User: The target is an S-adenosylmethionine-dependent methyltransferase from Eubacteriales.

Target sequence: MDISYSVKPIGRVRSDDGGFRLELDPAYRPAMAGLEGFGYLNILWWFSGCDDARSRENLVERSPYARGPERLGVFATRSPMRPNPLALSCAAVTRFDPKAGVIGLSYIDAEDGSPLLDLKPYTPSLDRVEDPPLPVWCAHWPRDVESSGDFPWEDEFNF

Starting minibinder: SKREIAKELLRLARRFMSPSAFIKFARRVFIFRRMGGKSEALYSSLKRFIRRYLPEGDRNREELLRRLKELYES

Structure prediction before any mutation:
């Protein structure tokens, strides 16, 4: 069975001299109602640079992490080279301008102009899991975003 | 190698940036590397990031920019 699903971009991710932000197309700006006040968003965007057939056929990474297995399935990673180059970022909101359709962010990994597909508020009741089980090879990773900058990622990632 | 150049760049960035700035920079370097290290847009973004967090005339800023260029051209 070869069923395809379609999505339409609701805007773009901007990463330029003005910083990081989401720009929603006018048709979708009404959906921003009630979003003000959420400090973090879960953002779905398209990794356009990995939308070629070769990138999308990638299912396994070789030794991506220092303490990890030699072969690690792409779903156990955040690699953009995956069957559907759908990216998920959790980002802090720094500005909210619903009239302009702009949501400022402290940071997002997306390349400037990346299609924005969807966004949802981060809420602790849905998104925060206290002390989740993890594979042994990443159990030593920082437990939250706030502590991640103190970890030697340069020695942990092999890519 | 490109990986060793990237590791050195990140070790320097860790010394010169706050932890908050470092992790943001590091994440973008990793994306740059996964994209093959050839994206002009990501290279420009990384240059802007360095310039944002280190003042003009800072020797550390120039060293990071030099290492980033080496990575891009490697």
């Amino acid at each position: 069975m070869d069923i395809s699903y379609s999505v339409k971009p609701i805007g773009r991710v901007r990463s330029d001299d003005g910083g990081f932000r989401l720009e929603l197309d006018p048709a979708y700006r009404p959906a921003m109602a009630g979003l003000e006040g959420f400090g973090y968003l879960n953002i779905l965007w398209w990794f356009s640079g990995c939308d070629d057939a070769r990138s999308r056929e990638n299912l396994v990474e070789r030794s991506p992490y220092a303490r990890g297995p030699e072969r690690l399935g792409v779903f156990a990673t955040r690699s953009p080279m995956r069957p559907n180059p759908l990216a998920l970022s959790c980002a802090a909101v720094t500005r909210f301008d619903p009239k302009a359709g702009v949501i400022g962010l402290s940071y997002i990994d997306a390349e400037d102009g990346s299609p924005l597909l969807d966004l949802k508020p981060y809420t602790p009741s849905l998104d925060r899991v206290e002390d989740p089980p993890l594979p042994v090879w990443c159990a030593h990773w920082p437990r939250d975003v706030e502590s991640s900058g103190d970890f030697p990622w340069e020695d942990e990632f092999n890519f | 190698s490109k990986r060793e150049i990237a590791k050195e760049l990140l070790r320097l960035a860790r010394r010169f940036m706050s932890p908050s700035a470092f992790i943001k920079f590091a994440r973008r370097v990793f994306i740059f590397r996964r994209m093959g290290g050839k994206s002009e847009a990501l290279y420009s973004s990384l240059k802007r990031f360095i310039r944002r967090y280190l003042p003009e005339g800072d020797r550390n800023r120039e060293e990071l920019l030099r290492r980033l260029k080496e990575l891009y051209e490697s």

Model: Every structure here is computed, and every outcome is inferred from those predictions rather than measured.

User: What does p.Arg52Gly do to the binder?

Model: It is predicted to be harmless, ranking about level with the starting design, which remains the incumbent. Arg52, on the binder's third helix, only grazes target Gly19 and Phe20, and glycine makes no lasting contact. The long side chain apparently contributes little in this pose.

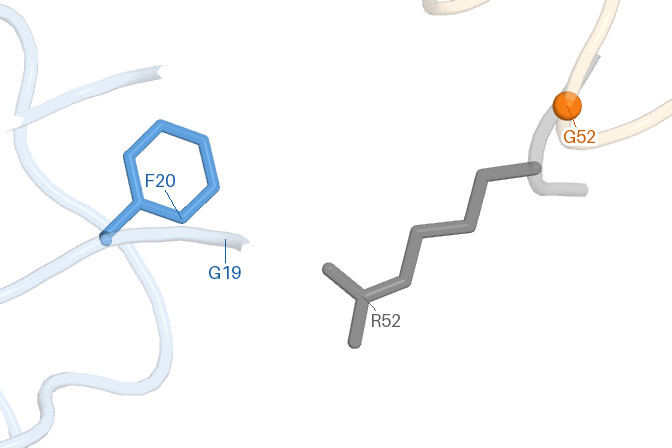
The change p.Arg52Gly beside target Gly19 and Phe20, with the old side chain gray, the new one orange and target residues blue. Only one of the repeated predictions is pictured each time, with dashes for its possible hydrogen bonds; the text counts only contacts that most of the models share.

User: What about p.Met35Tyr/p.Ala41Lys/p.Ser45Gln?

Model: This variant ranks lower and is set aside. In the incumbent, Met35 on helix 2 rests against target Phe47, Gly49 and Cys50, while Ala41 and Ser45 on helix 3 brush target Glu111 and Ser15, respectively. All three replacements are larger, so crowding is possible, but the variant cannot be placed reliably on the target and no single change can be blamed.

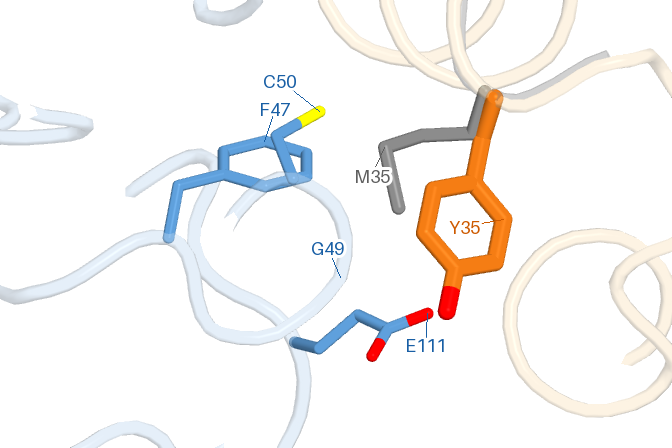
The site of p.Met35Tyr, with target Phe47, Gly49, Cys50 and Glu111.

User: And p.Met35Gln/p.Ala41Ser/p.Ser44Arg?

Model: The combination is predicted to be helpful and becomes the incumbent. Binder Gln35 gives up methionine's packing and only skims target Phe47 and Glu111. Ser41 supplies a hydroxyl that hydrogen-bonds to that glutamate, which alanine's methyl group cannot do. Binder position 44 has no stable partner before or after. The new bond may explain the gain, though no variant isolates it.

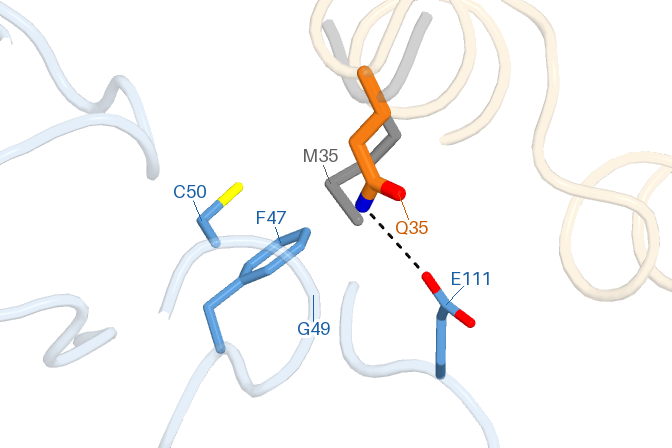
The change p.Met35Gln near target Phe47, Gly49, Cys50 and Glu111.

User: How does p.Arg27Ala fare?

Model: It ranks far lower, so Arg27 stays. This helix 2 arginine lies against target Tyr107, and with alanine no dependable binding arrangement emerges. Arginine's long chain and flat guanidinium group can cover an aromatic ring, whereas a methyl group probably cannot reach it.

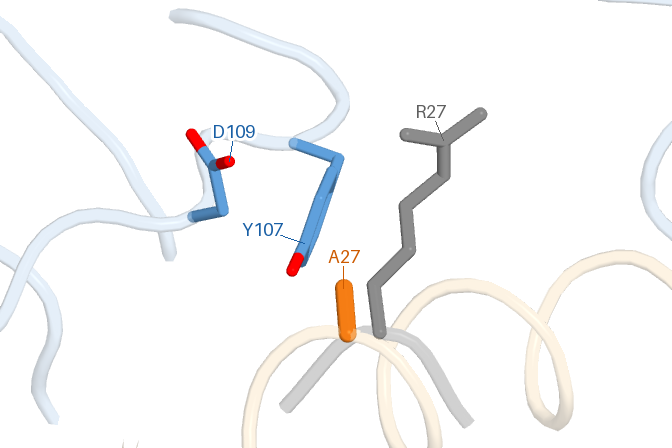
The site of p.Arg27Ala, with target Tyr107 and Asp109.

User: What happens with p.Ile31Leu?

Model: It ranks higher and is carried forward. Ile31 on helix 2 contacts target Phe47 and Asp109, while leucine keeps only Asp109. Nearby, binder Arg28 gains packing against target Phe20 and Tyr107, and its backbone hydrogen-bonds to that tyrosine. Binder Arg33 and Ser41 lose their hydrogen bonds to the target's Phe159 backbone and Glu111, respectively. Moving the side chain's branch point outward may let the helix settle differently, benefiting a neighbor.

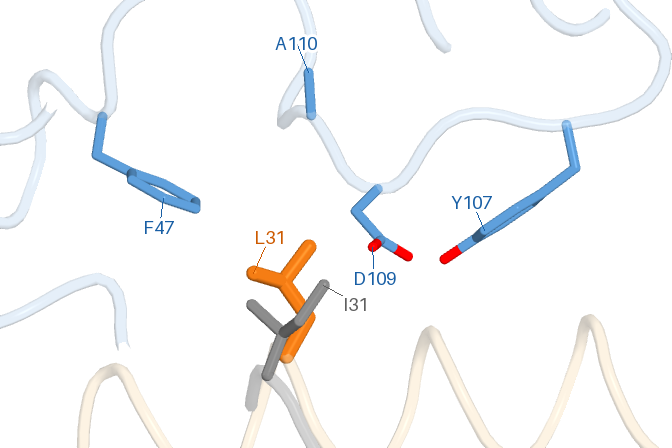
The change p.Ile31Leu among target Phe47, Tyr107, Asp109 and Ala110.

User: What is predicted for p.Leu10Phe/p.Ile23Pro/p.Arg48Gln?

Model: The set is predicted to be very harmful and is dropped. In the incumbent, Leu10 on helix 1 leans on target Glu154, and Ile23 on helix 2 sits against target Ser148, Gly149 and Trp153. Arg48 on helix 3 contacts target Asp16 and forms a salt bridge with Asp17. The variant has no trustworthy placement. Proline can disrupt a helix and glutamine removes a complementary charge, but these effects cannot be separated from phenylalanine's added bulk.

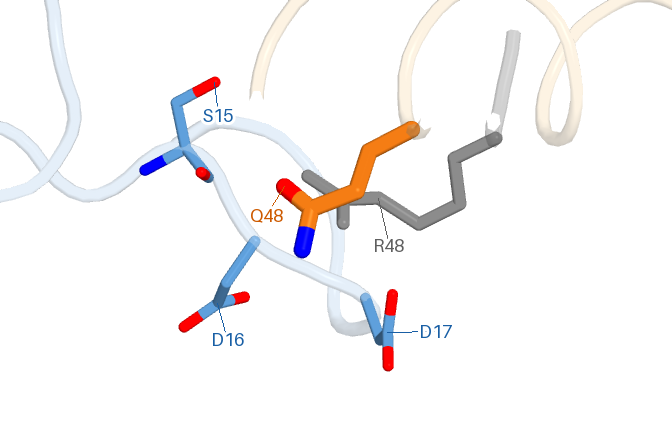
The site of p.Arg48Gln, with target Ser15, Asp16 and Asp17.

User: How about p.Lys7Arg/p.Pro19Leu/p.Ile23Leu?

Model: It ranks lower, leaving the incumbent in place. The binder adopts a different pose. On helix 1, Arg7 hydrogen-bonds to the target's Phe157 backbone, where lysine only brushes target Glu154 and Asp155. On helix 2, Leu19 keeps proline's contact with target Gly149 but loses Asp150, and Leu23 trades target Ser148, Gly149 and Trp153 for Tyr107 and Phe157. Leaving the Trp153 patch may cost more than the new bond returns.

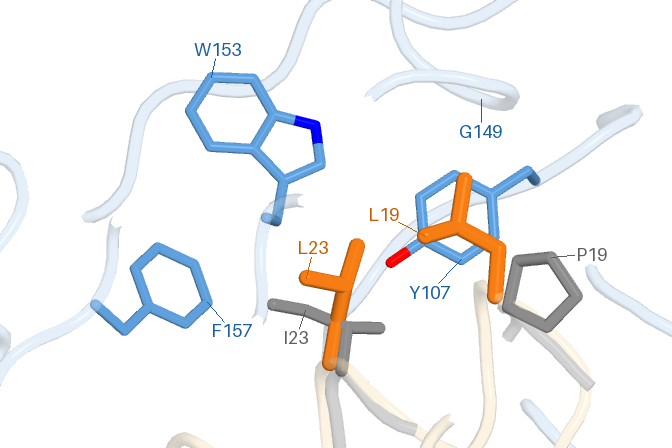
The changes p.Ile23Leu/p.Pro19Leu with target Tyr107, Gly149, Trp153 and Phe157, the old binder laid onto the new pose.

User: And p.Lys24Gly/p.Arg33Phe/p.Phe49Gln?

Model: This variant ranks higher and takes over as incumbent. On helix 2, Gly24 gives up most of lysine's contact with target Tyr107. On helix 3, Gln49 hydrogen-bonds to that tyrosine, where phenylalanine has no steady partner. Binder Phe33 keeps arginine's contact with target Phe159, now pairing two aromatic rings.

The pose shifts too: binder Arg3 moves from target Asn158 to Phe159, binder Ala6 joins it there, and binder Arg14 loses its bond to the target's Gly149 backbone. A polar partner for the tyrosine and more cover for Phe159 could both contribute.

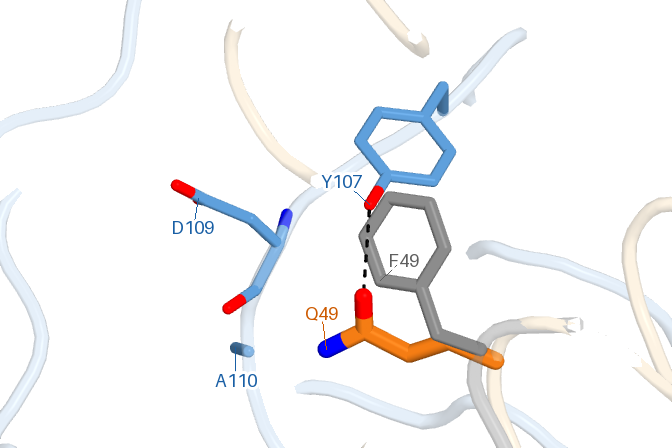
The change p.Phe49Gln with target Tyr107, Asp109 and Ala110, the old binder laid onto the new pose.

User: What comes of p.Ala26Gly/p.Phe30Ile/p.Leu31Met?

Model: Together they are predicted to be very harmful, and none is kept. All three lie on helix 2. Gly26 nearly loses alanine's contact with target Phe157. Ile30 retains target Phe157 and Phe159 but not Pro64 and Asn158, while Met31 retains target Pro80 but not Phe47 and Met81. Binder Arg28 also loses a salt bridge to target Asp109. Thinner packing across this largely nonpolar surface is a likely cause, and glycine may also loosen the helix.

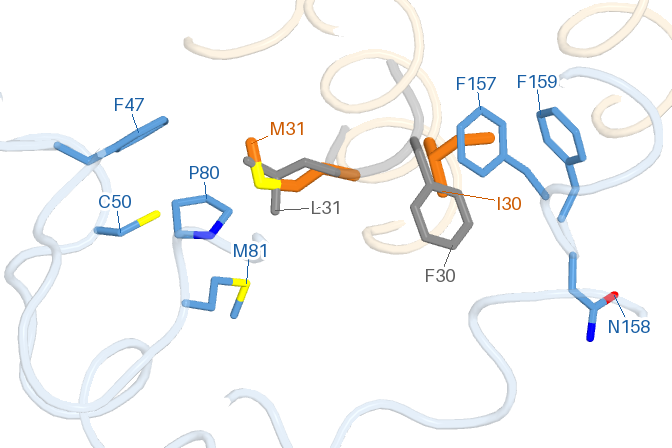
The changes p.Phe30Ile/p.Leu31Met among target Phe47, Cys50, Pro80, Met81, Phe157, Asn158 and Phe159.

User: Where does p.Pro19Tyr/p.Ala21Tyr/p.Gln49Lys rank?

Model: It ranks lower, so the incumbent stands. Binder Tyr19 adds target Val145 to proline's contacts with Glu146 and Gly149, and binder Tyr21 adds target Phe20 to alanine's contact with Tyr107. However, binder Lys49 loses glutamine's hydrogen bond to Tyr107, and binder Arg27 loses a salt bridge to target Asp109. The extra aromatic contact may not make up for those polar pairings.

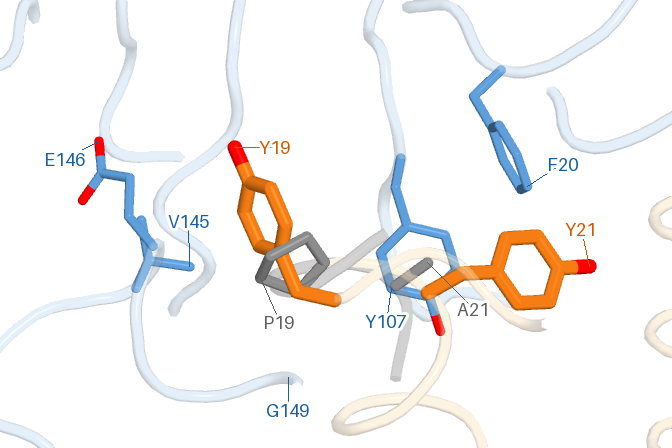
The changes p.Pro19Tyr/p.Ala21Tyr with target Phe20, Tyr107, Val145, Glu146 and Gly149.

User: What does p.Arg11Glu do?

Model: It ranks far lower and is discarded. Arg11 on helix 1 lies against target Glu154 and forms a salt bridge with target Asp155. Glutamate still touches Glu154 but puts a negative charge beside both acids. Turning attraction into repulsion probably accounts for the large drop.

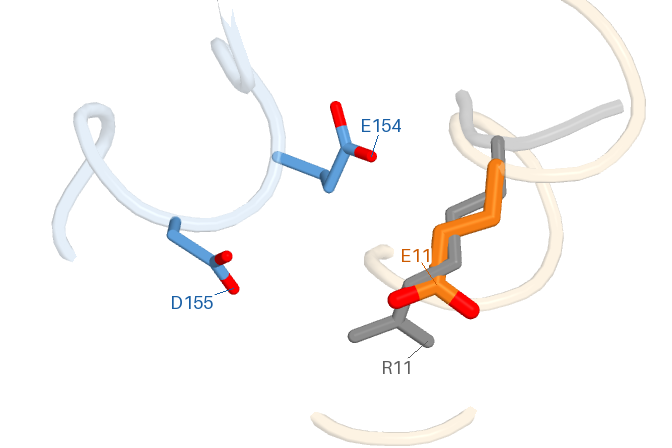
The change p.Arg11Glu beside target Glu154 and Asp155.

User: How does p.Leu31Trp compare?

Model: It is predicted to be harmless, ranking about the same, so the incumbent keeps leucine. Leucine contacts target Phe47, Pro80 and Met81, whereas the broad indole spans target Glu61, Thr77, Arg78, Ser79 and Pro80. Binder Arg34 also gains a salt bridge to Glu61. There seems to be room for a large ring, but the contacts do not explain why it brings no gain.

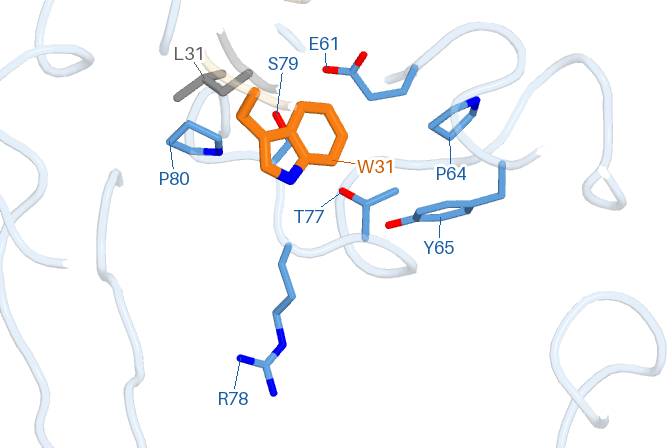
The change p.Leu31Trp with target Glu61, Pro64, Tyr65 and Thr77 through Pro80.

User: And p.Ser45Asn?

Model: The ranking is essentially unchanged, and Ser45 stays. Both residues rest against target Glu111 from helix 3, suggesting that either small polar side chain serves here.

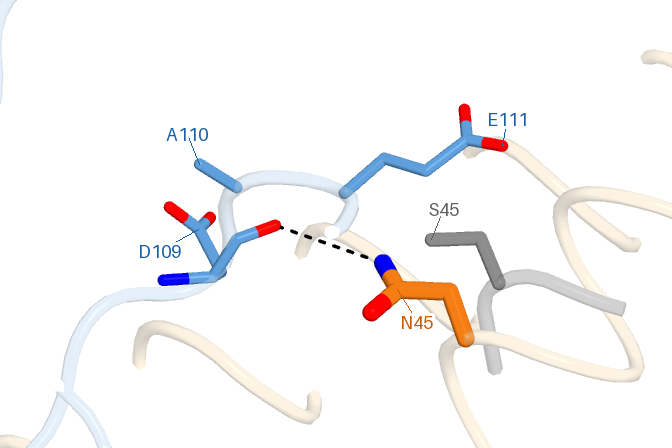
The change p.Ser45Asn near target Asp109, Ala110 and Glu111.

User: What about p.Leu31Trp/p.Ser39Asn/p.Arg52Phe?

Model: This set is predicted to be helpful and becomes the incumbent. Binder Trp31 again leaves target Phe47 and Met81 to span Glu61 and Thr77 through Pro80. Asn39, in a binder loop, hydrogen-bonds to the target's Gly49 backbone, where serine has no lasting contact. Binder Phe52 lies against target Gly19 and Phe20, giving up arginine's contacts with Ser15 and Asp16. Binder Arg14 also gains bonds to the backbone of target Gly149 and Phe151.

Since tryptophan alone is neutral, the gain probably involves one or both of the other changes, perhaps acting together with it.

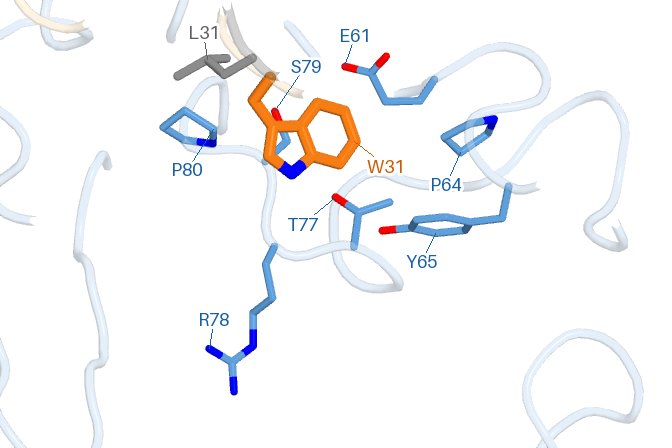
The change p.Leu31Trp in this combination, with target Glu61, Pro64, Tyr65 and Thr77 through Pro80.

User: How does p.Leu10Val/p.Phe22Gln/p.Arg28Met fare?

Model: It ranks lower and is not adopted. The binder's shorter Val10 keeps target Glu154 but loses Phe159. On helix 2, Gln22 contacts target Gly149 in place of Trp153. Met28 touches target Asp109 and Ala110, but lacks arginine's packing on Phe47 and its salt bridge and backbone hydrogen bond with Asp109. Each change removes something plausibly useful, and this variant alone cannot apportion the cost.

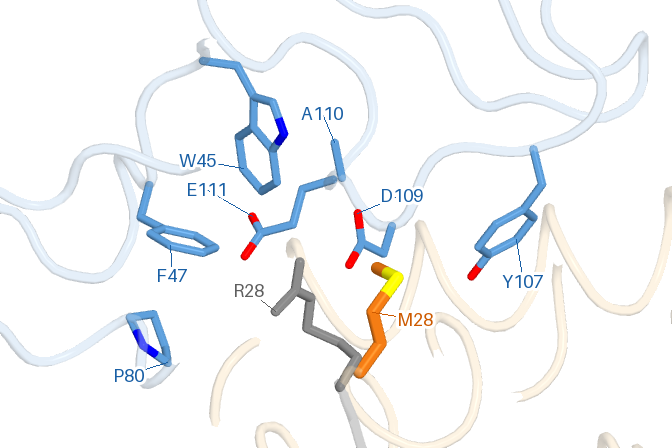
The change p.Arg28Met among target Trp45, Phe47, Pro80, Tyr107, Asp109, Ala110 and Glu111.

User: And p.Phe22Gln by itself?

Model: It is predicted to be harmful, so Phe22 stays. Glutamine again exchanges target Trp153 for Gly149, and binder Arg14 loses its bonds to the backbone of target Gly149 and Phe151. Binder Ala26 picks up contact with Trp153, but a methyl group is probably a poor substitute for an aromatic ring. This change suffices to lower the rank, though that does not clear the other two in the previous variant.

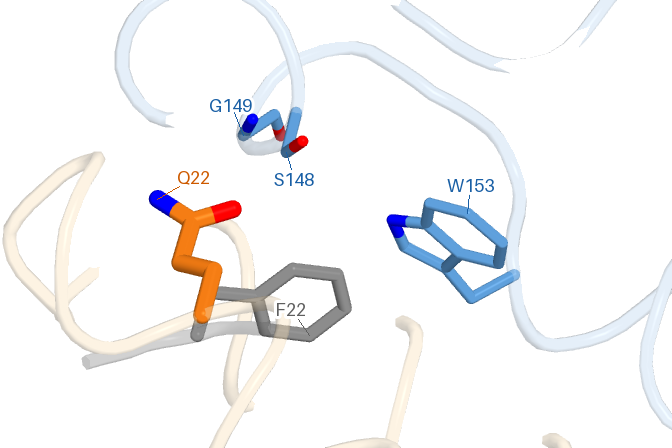
The change p.Phe22Gln near target Ser148, Gly149 and Trp153.

User: What happens with p.Leu10Phe/p.Arg14Leu/p.Arg34Glu?

Model: It ranks far lower, and the incumbent holds. No reliable pose emerges, so only the old contacts offer clues. Binder Leu10 touches target Glu154 and Phe159, while Arg14 on the same helix pairs with Glu154 and bonds to the target backbone at Gly149 and Phe151. Binder Arg34 on helix 2 pairs with target Glu61 and bonds to the backbone of target Arg62, Ser63 and Asn158. Leucine cannot replace such polar interactions, and glutamate could repel Glu61, but each change's share is unknown.

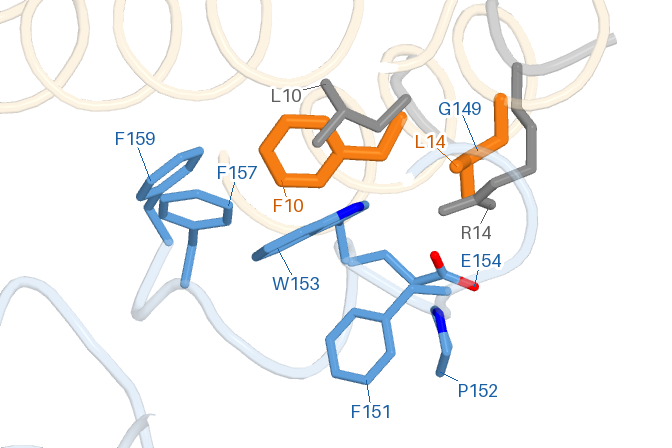
The sites of p.Arg14Leu/p.Leu10Phe, with target Gly149, Phe151 through Glu154, Phe157 and Phe159.

User: Which design ranks highest overall?

Model: The incumbent formed by adding p.Leu31Trp/p.Ser39Asn/p.Arg52Phe does. It also carries Gly24, Phe33, Gln35, Ser41, Arg44 and Gln49, ranks far higher than the start, and has a confidently predicted interface.

Its sequence: SKREIAKELLRLARRFMSPSAFIGFARRVFWFFRQGGKNESLYRSLKRQIRFYLPEGDRNREELLRRLKELYES

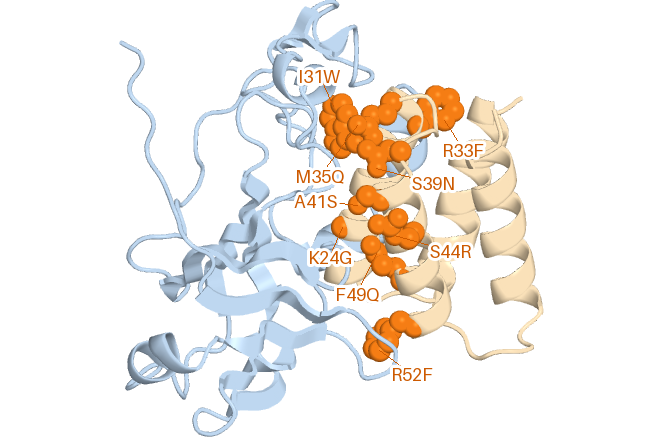
The whole final complex, with the target pale blue, the binder pale orange and side chains that differ from the start as orange spheres.

User: What does this target want from a binder?

Model: The predictions favor arginines facing the target's acids: binder Arg11 and Arg14 at the Glu154 and Asp155 patch, Arg27 and Arg28 at Asp109, and Arg34 at Glu61. Single changes support Arg11 and Arg27 directly, while the others rest on contacts and combined changes.

They also favor substantial nonpolar side chains, with binder Phe22 and Ile23 against target Trp153, and binder Leu10, Phe30 and Phe33 around target Phe159. At binder position 31, leucine outranks isoleucine, and tryptophan does about as well as leucine. Higher-ranking combinations place binder Phe52 against target Phe20, and give target Gly49, Glu111 and Tyr107 hydrogen-bond partners in binder Asn39, Ser41 and Gln49, respectively.

The predictions disfavor an acid at binder position 11, cutting Arg27 back to alanine, and replacing the Phe22 ring with a polar amide. Combined changes also caution against proline at binder position 23 and thinner packing at 26, 30 and 31. Added bulk alone is not enough: the favored designs preserve charge pairing and aromatic packing together.